A surface of exposed loops poses an awkward chemical problem: its charged side chains and backbone groups are already well served by water, and a binder must repay the cost of displacing that water. The DUF302 domain-containing protein from Pasteurellaceae presents such a surface, here to a helical minibinder of 80 residues.

Target sequence: MTFRKTLGLLAAMLPALSQAELADNGLLTVTSRYDAPETVQRIEQAVTDKGMTVFGIIDHQKAAQENELTMPAATVILFGNPKAGTPIMLASPTMALDLPLKALIWEDQQGTVFVSLNKAAFLGQRHGVAQDIVRKLAGAETLIPNAVK

Starting binder: SSPDDRDEAEIVRRILARVRRAFRLFREAIAEGDKEMARYQFERITKYLNELRERRHILPPFPEYRRLYLRYLRIRREYV

Structure prediction before any mutation:
Amino acid sequence: MTFRKTLGLLAAMLPALSQAELADNGLLTVTSRYDAPETVQRIEQAVTDKGMTVFGIIDHQKAAQENELTMPAATVILFGNPKAGTPIMLASPTMALDLPLKALIWEDQQGTVFVSLNKAAFLGQRHGVAQDIVRKLAGAETLIPNAVK
Amino acid sequence: SSPDDRDEAEIVRRILARVRRAFRLFREAIAEGDKEMARYQFERITKYLNELRERRHILPPFPEYRRLYLRYLRIRREYV
């Protein structure tokens, strides 16, 4: 009885989420003008041209296909530079959960290709690392979008 | 319909979505004077129209393919 009445009141108190609230998930998301495979290649090239290392690529669509499941393109590129990442992990060991940085290349139902990555500011807030320290990771927030426009 | 038929229909739906987007991006590239991007999008249109054509025997004919192909031929004649 109380749960149903409370649920009705909660529904009346839950206005539609604003675009700002929907975007406040710690991700930078941009569109790519290239298809998903070309987007992956362009990001790989961009990060290696800046002297960073690609530590791995996770192809979720291929893994699904190998298990007889179907999904749209979703590929994670793990990349970074230990010279930048090691001091940050010394400032907070839990940062190692979110480093190296990752770029997710994914396609929606409308054929739009997106690239999503964690904002450096979000990672600093999550792990209690000062913003001037995590700002050393923020170069990806310019590099990645520029590679796919 | 069977699971295989649903999978094929979803593949065609995705190819249609990609080709529609590639046409839009082609027009935007032309308007911006970005010849390299326009060439890329034209190549994407060509690729996806060929994939749709290869699948015509699996799914019922669809009038959208003919309209997209005629638009493609006009672009090829005008810009290529």

All structures and outcomes here are model predictions, and experiments might show otherwise.

Binder helix 1 runs past target P72 and the stretch from E107 to T112, while helix 2 lies along the target loop from R33 to D35. Each candidate is compared with the baseline, the best design so far, and its mutations are kept only if it improves on it.

The first candidate, L25D, replaces a helix 1 leucine that rests against target R33. It is predicted to bind far more weakly, and no reliable complex emerges. Although aspartate could in principle pair with arginine, its short, charged side chain may be costly to dehydrate here, and it supports a helix poorly.

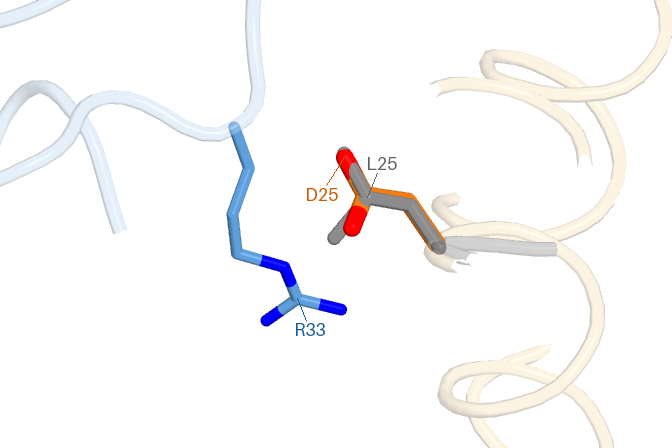
L25D beside target R33, overlaid on the baseline pose, with the old side chain gray, the new one orange and the target blue. Throughout, dashed lines are the polar contacts of just the one model drawn; a bond that most other predictions lack is treated as absent in the text.

D34P/K47L changes a binder loop aspartate that grazes target R33 and a helix 2 lysine that forms a salt bridge with target D35. The calculation strongly disfavors the pair and cannot place the binder with confidence. Proline may distort the loop, or the lost charge pair may matter.

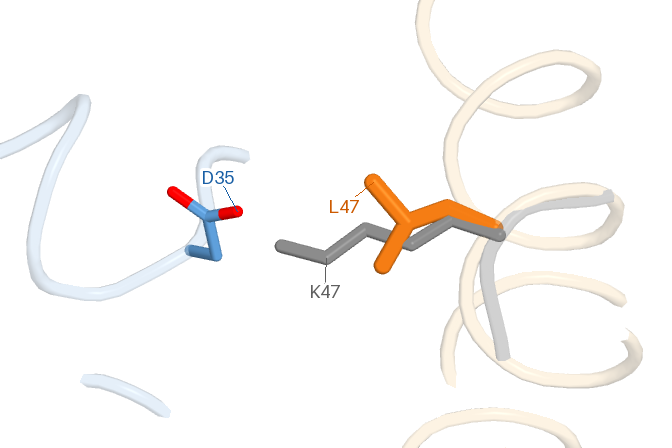
K47L near target D35, overlaid on the baseline pose.

Q41Y puts tyrosine in place of a helix 2 glutamine that hydrogen bonds to the backbone of target R33. This mutation is expected to hurt. Tyrosine keeps the bond, but neighboring contacts shift: binder L25 and E32 lose target R33, while binder D34 and R44 gain salt bridges to target R33 and D35, respectively. These exchanges do not clearly explain the decline.

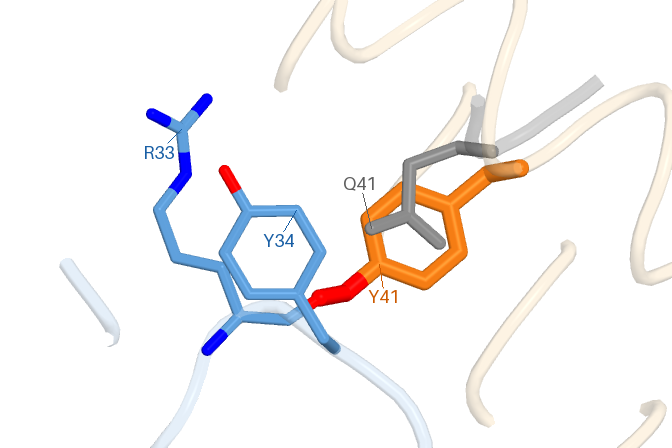
Q41Y with target R33 and Y34.

D7F/R14I alters helix 1, where D7 only brushes target T70, and R14 contacts target P72, pairs with E107 and bonds to the D108 backbone. The candidate outperforms the start in silico and becomes the baseline. F7 lies across target E68, L69 and T70, while I14 keeps the P72 contact and gives up the polar ones. Covering this loop with nonpolar side chains plausibly repays that loss, though neither mutation can be credited alone.

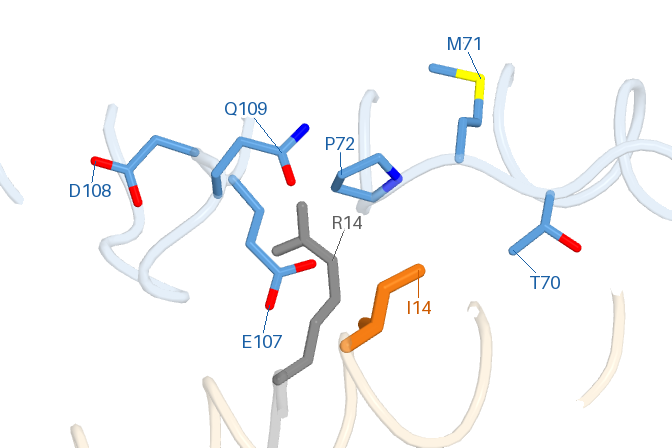
R14I with target T70 to P72 and E107 to Q109.

On helix 2, Y40R replaces a tyrosine that sits against target Y34 and E38 and hydrogen bonds to both the backbone and side chain of D35. Predicted binding is far weaker, with no dependable placement of the binder. Arginine might seem suited to the nearby acids, but it probably cannot reproduce the fit of a rigid ring tipped with a hydroxyl.

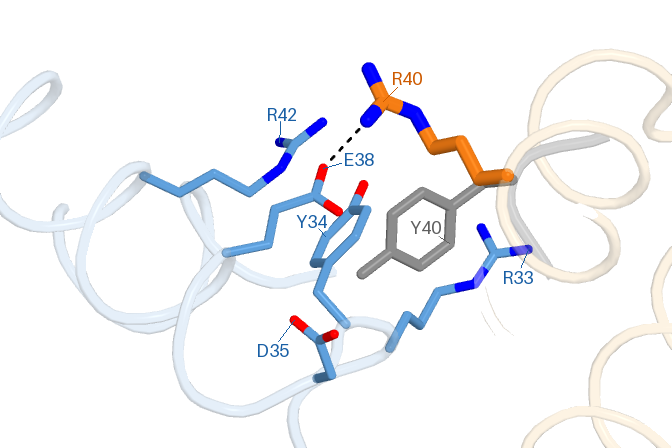
Y40R with target R33, Y34, D35, E38 and R42.

Q41W returns to the glutamine bonded to the backbone of target R33. The calculation favors it, and W41 joins F7 and I14 in the baseline. Tryptophan preserves the bond and adds contact with target Y34 and D35. Since tyrosine fares worse here, albeit in an earlier baseline, aromatic character alone seems insufficient. The indole may position its NH donor and its broad face well at the same time.

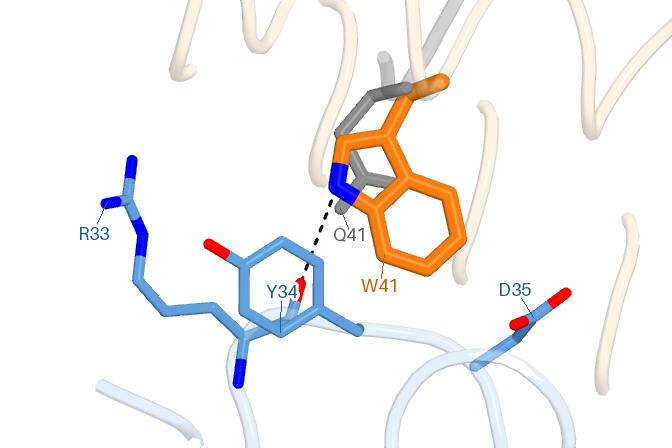
Q41W with target R33, Y34 and D35.

R18K/Y48R changes a helix 1 arginine that lies against target E107 in a salt bridge, and a helix 2 tyrosine that hydrogen bonds to target D35. Together they are expected to hurt greatly. R48 forms a salt bridge with D35, but K18 scarcely reaches E107, and binder R13 loses its bond to the target Q109 backbone. Lysine's shorter reach may be responsible, as conserving charge need not conserve geometry, but the pair leaves the cause open.

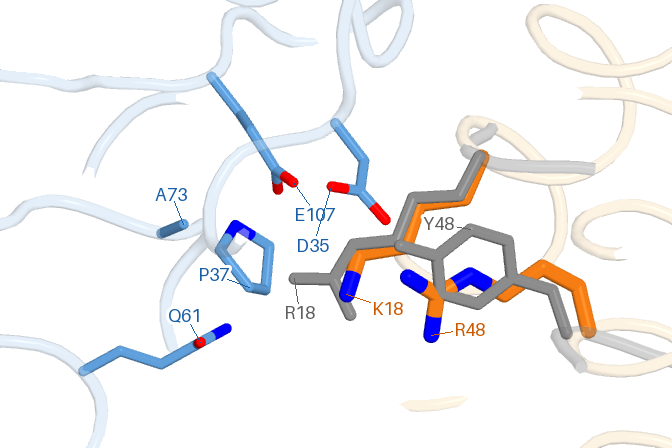
R18K/Y48R with nearby target residues, including D35 and E107.

R21V replaces a helix 1 arginine that bonds to the backbones of target S32 and Y34 and lies along G111, T112 and V113. The candidate underperforms in silico. Valine touches only G111, suggesting that arginine's length and hydrogen bond donors serve to link these two segments of the target.

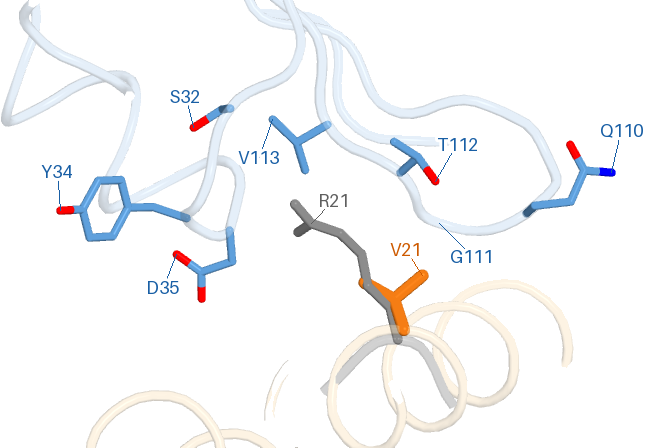
R21V with target S32, Y34, D35 and Q110 to V113.

A17I/R21K changes the same arginine along with the alanine one helical turn away, which touches target Q110. This pair is heavily disfavored by the calculation, which finds no trustworthy binding arrangement. Isoleucine may crowd a close approach, and lysine may fail to reproduce arginine's backbone bonds.

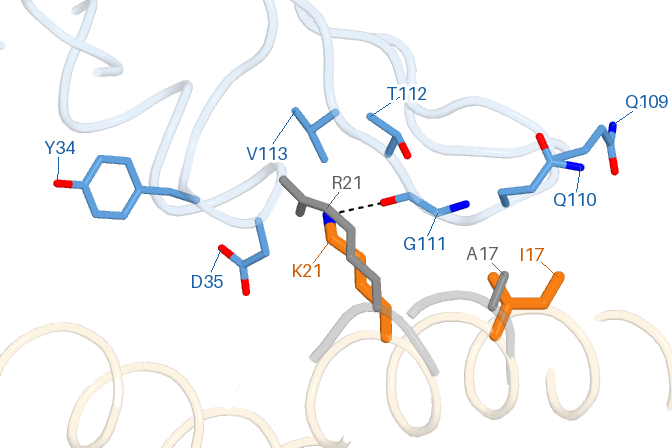
A17I/R21K with target Y34, D35 and Q109 to V113.

R18N/Y40N substitutes asparagine for both the arginine paired with target E107 and the tyrosine that engages target Y34, D35 and E38. It is predicted to bind more weakly. The binder adopts a different pose, with N18 bonded to the backbone of target V54 and N40 against target Q41. The short amides apparently cannot hold the original arrangement.

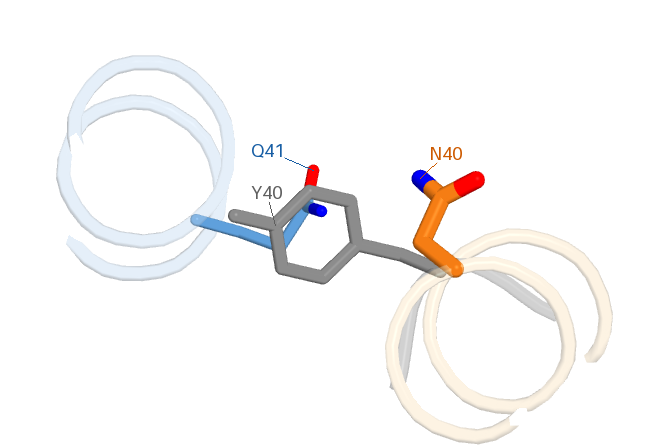
Y40N near target Q41, with the baseline binder overlaid on the candidate's pose.

E10F exchanges a helix 1 glutamate touching target T70 for phenylalanine. In silico, it underperforms by a wide margin. The ring reaches target T70, M71 and P72, but binder I14 loses target M71 and binder R13 loses its bonds to target Q109. The bulky ring may displace its neighbors, so that a local gain in contact costs the interface overall.

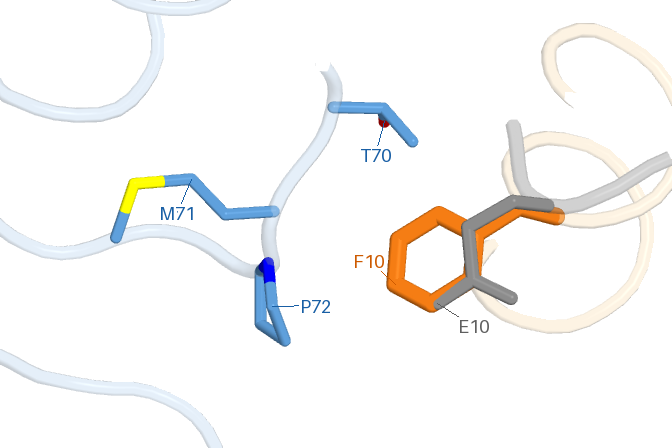
E10F with target T70, M71 and P72.

E10T/L25A changes that glutamate and the leucine, which by now only skims target R33. Predicted binding is essentially unchanged, and the baseline stands. T10 still touches target T70, while A25 has no lasting contact. Neither original side chain seems essential at this stage, so the earlier L25D result may owe more to introducing aspartate than to removing leucine.

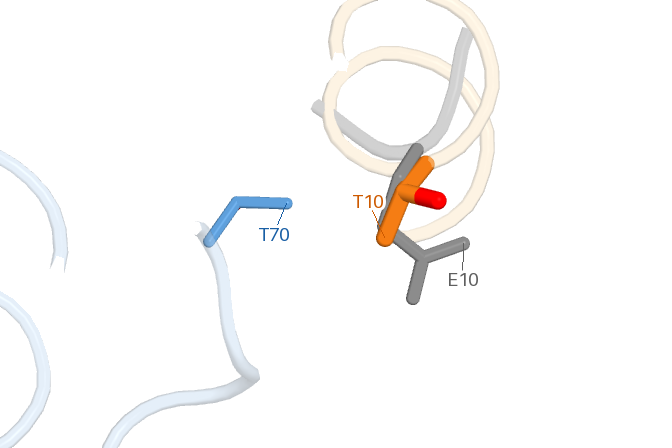
E10T with target T70.

R21L places leucine where arginine links the target's S32 and Y34 backbones to its G111 to V113 strand. The mutation is expected to hurt. Like valine, leucine reaches only G111, and binder R13 and W41 also lose their bonds to the target backbone. A longer hydrocarbon evidently does not substitute for the guanidinium group.

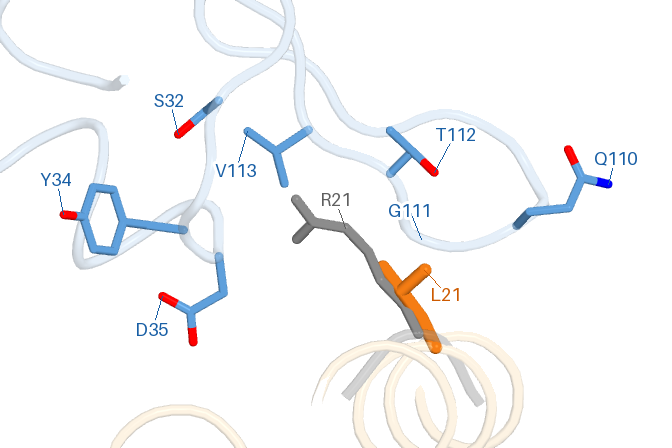
R21L with target S32, Y34, D35 and Q110 to V113.

Y40K/W41V replaces the adjacent helix 2 aromatics that cover target R33 to D35. The candidate is predicted to bind much more weakly. K40 forms a salt bridge with target E38 but sits near the positive charge of target R42, and V41 makes no persistent contact. The new charge pairing probably cannot make up for the lost ring surfaces and hydrogen bonds.

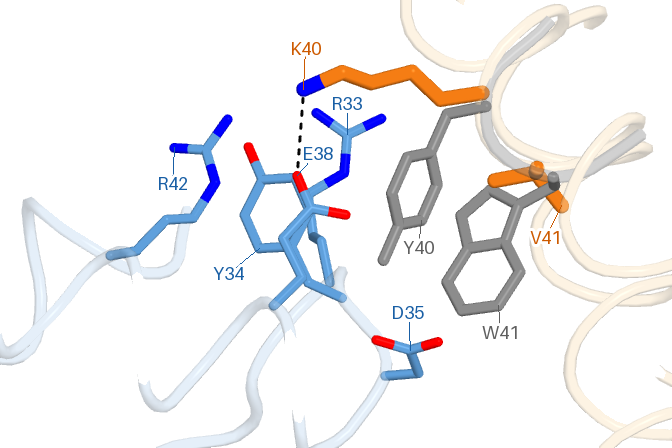
Y40K/W41V with target R33, Y34, D35, E38 and R42.

F7K/E10Q alters the phenylalanine lying across target E68 to T70 and the glutamate beside T70. The calculation is about neutral, so neither mutation is kept. K7 forms a salt bridge with target E68, and Q10 maintains the T70 contact. At this position, a charge pair may roughly compensate for the ring's packing.

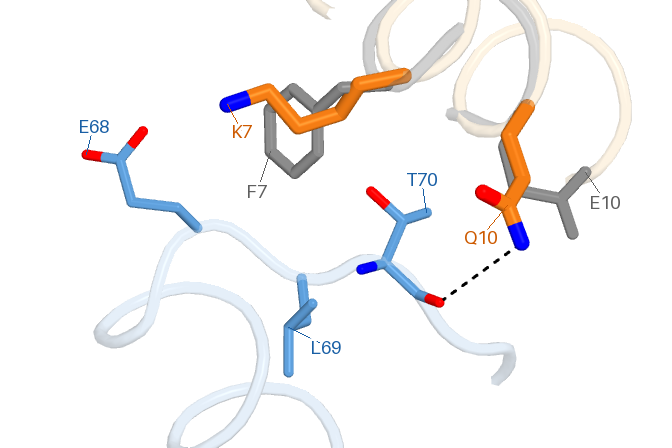
F7K/E10Q with target E68, L69 and T70.

E10G/M37Y removes the side chain beside target T70 and replaces a helix 2 methionine that rests on target R33 and Y34. The pair is predicted to bind more tightly and becomes the baseline. Y37 keeps methionine's contacts and adds a hydrogen bond to the R33 backbone. G10 hardly meets T70, binder F7 now reaches target Q65, and binder R13 releases target Q109. The added backbone bond is an attractive explanation, but extra room at position 10 could also contribute.

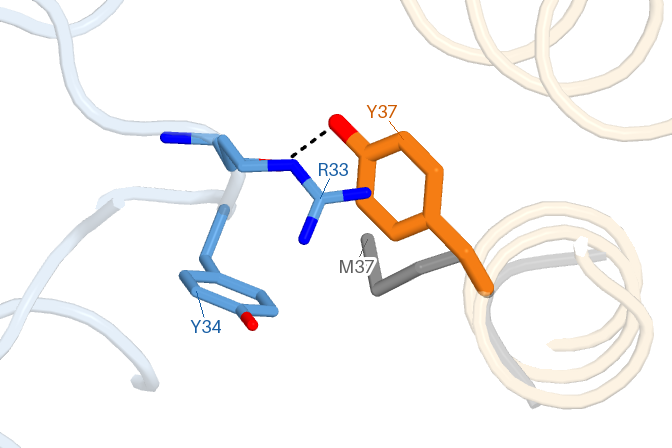
M37Y with target R33 and Y34.

F7H/R21M changes the ring against target Q65 and E68 to T70, together with the arginine bonded to target S32 and Y34. It is strongly disfavored by the calculation. H7 retains the loop contacts and hydrogen bonds to T70, but M21 touches only target G111, and binder I11 and Y37 lose target T70 and Y34, respectively. The valine and leucine results point to the loss of R21 as a likely cause, although histidine may add to the penalty.

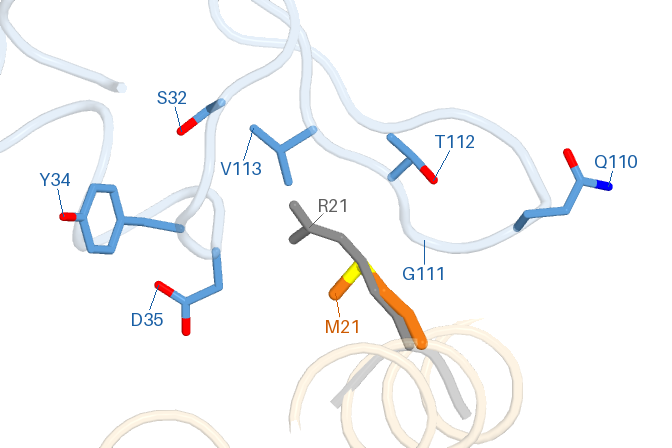
R21M with target S32, Y34, D35 and Q110 to V113.

The best design overall carries D7F/E10G/R14I/M37Y/Q41W. Its interface is modelled with confidence, and it far outperforms the start in silico.

Final binder: SSPDDRFEAGIVRIILARVRRAFRLFREAIAEGDKEYARYWFERITKYLNELRERRHILPPFPEYRRLYLRYLRIRREYV

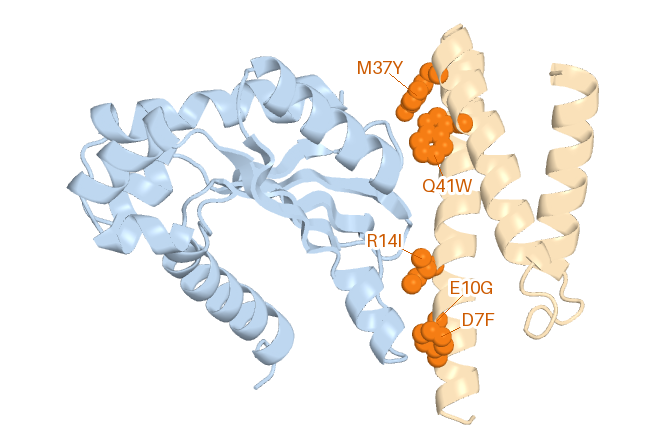
The final complex, with the target pale blue, the binder pale orange and the side chains that differ from the start as orange spheres.

Against this target, the predictions favor side chains that cover a loop while hydrogen bonding to its backbone. On binder helix 2, Y37, Y40 and W41 do this along target R33 to D35, supported by binder R44 and Y48 at D35. On helix 1, they favor arginine at position 21 to reach the target S32 and Y34 backbones, and probably arginine at 18 for target E107 and a small residue at 17. Binder F7 and I14 together suit the target loop from E68 to P72, although lysine appears tolerable at 7.

The calculations argue against a bulky ring at binder position 10, aspartate at 25, aliphatic replacements at 21, a positive charge in place of Y40, and tyrosine at 41. A nearby opposite charge or an extra contact is expected to be a poor trade when it disturbs the side chains that fit the target's backbone.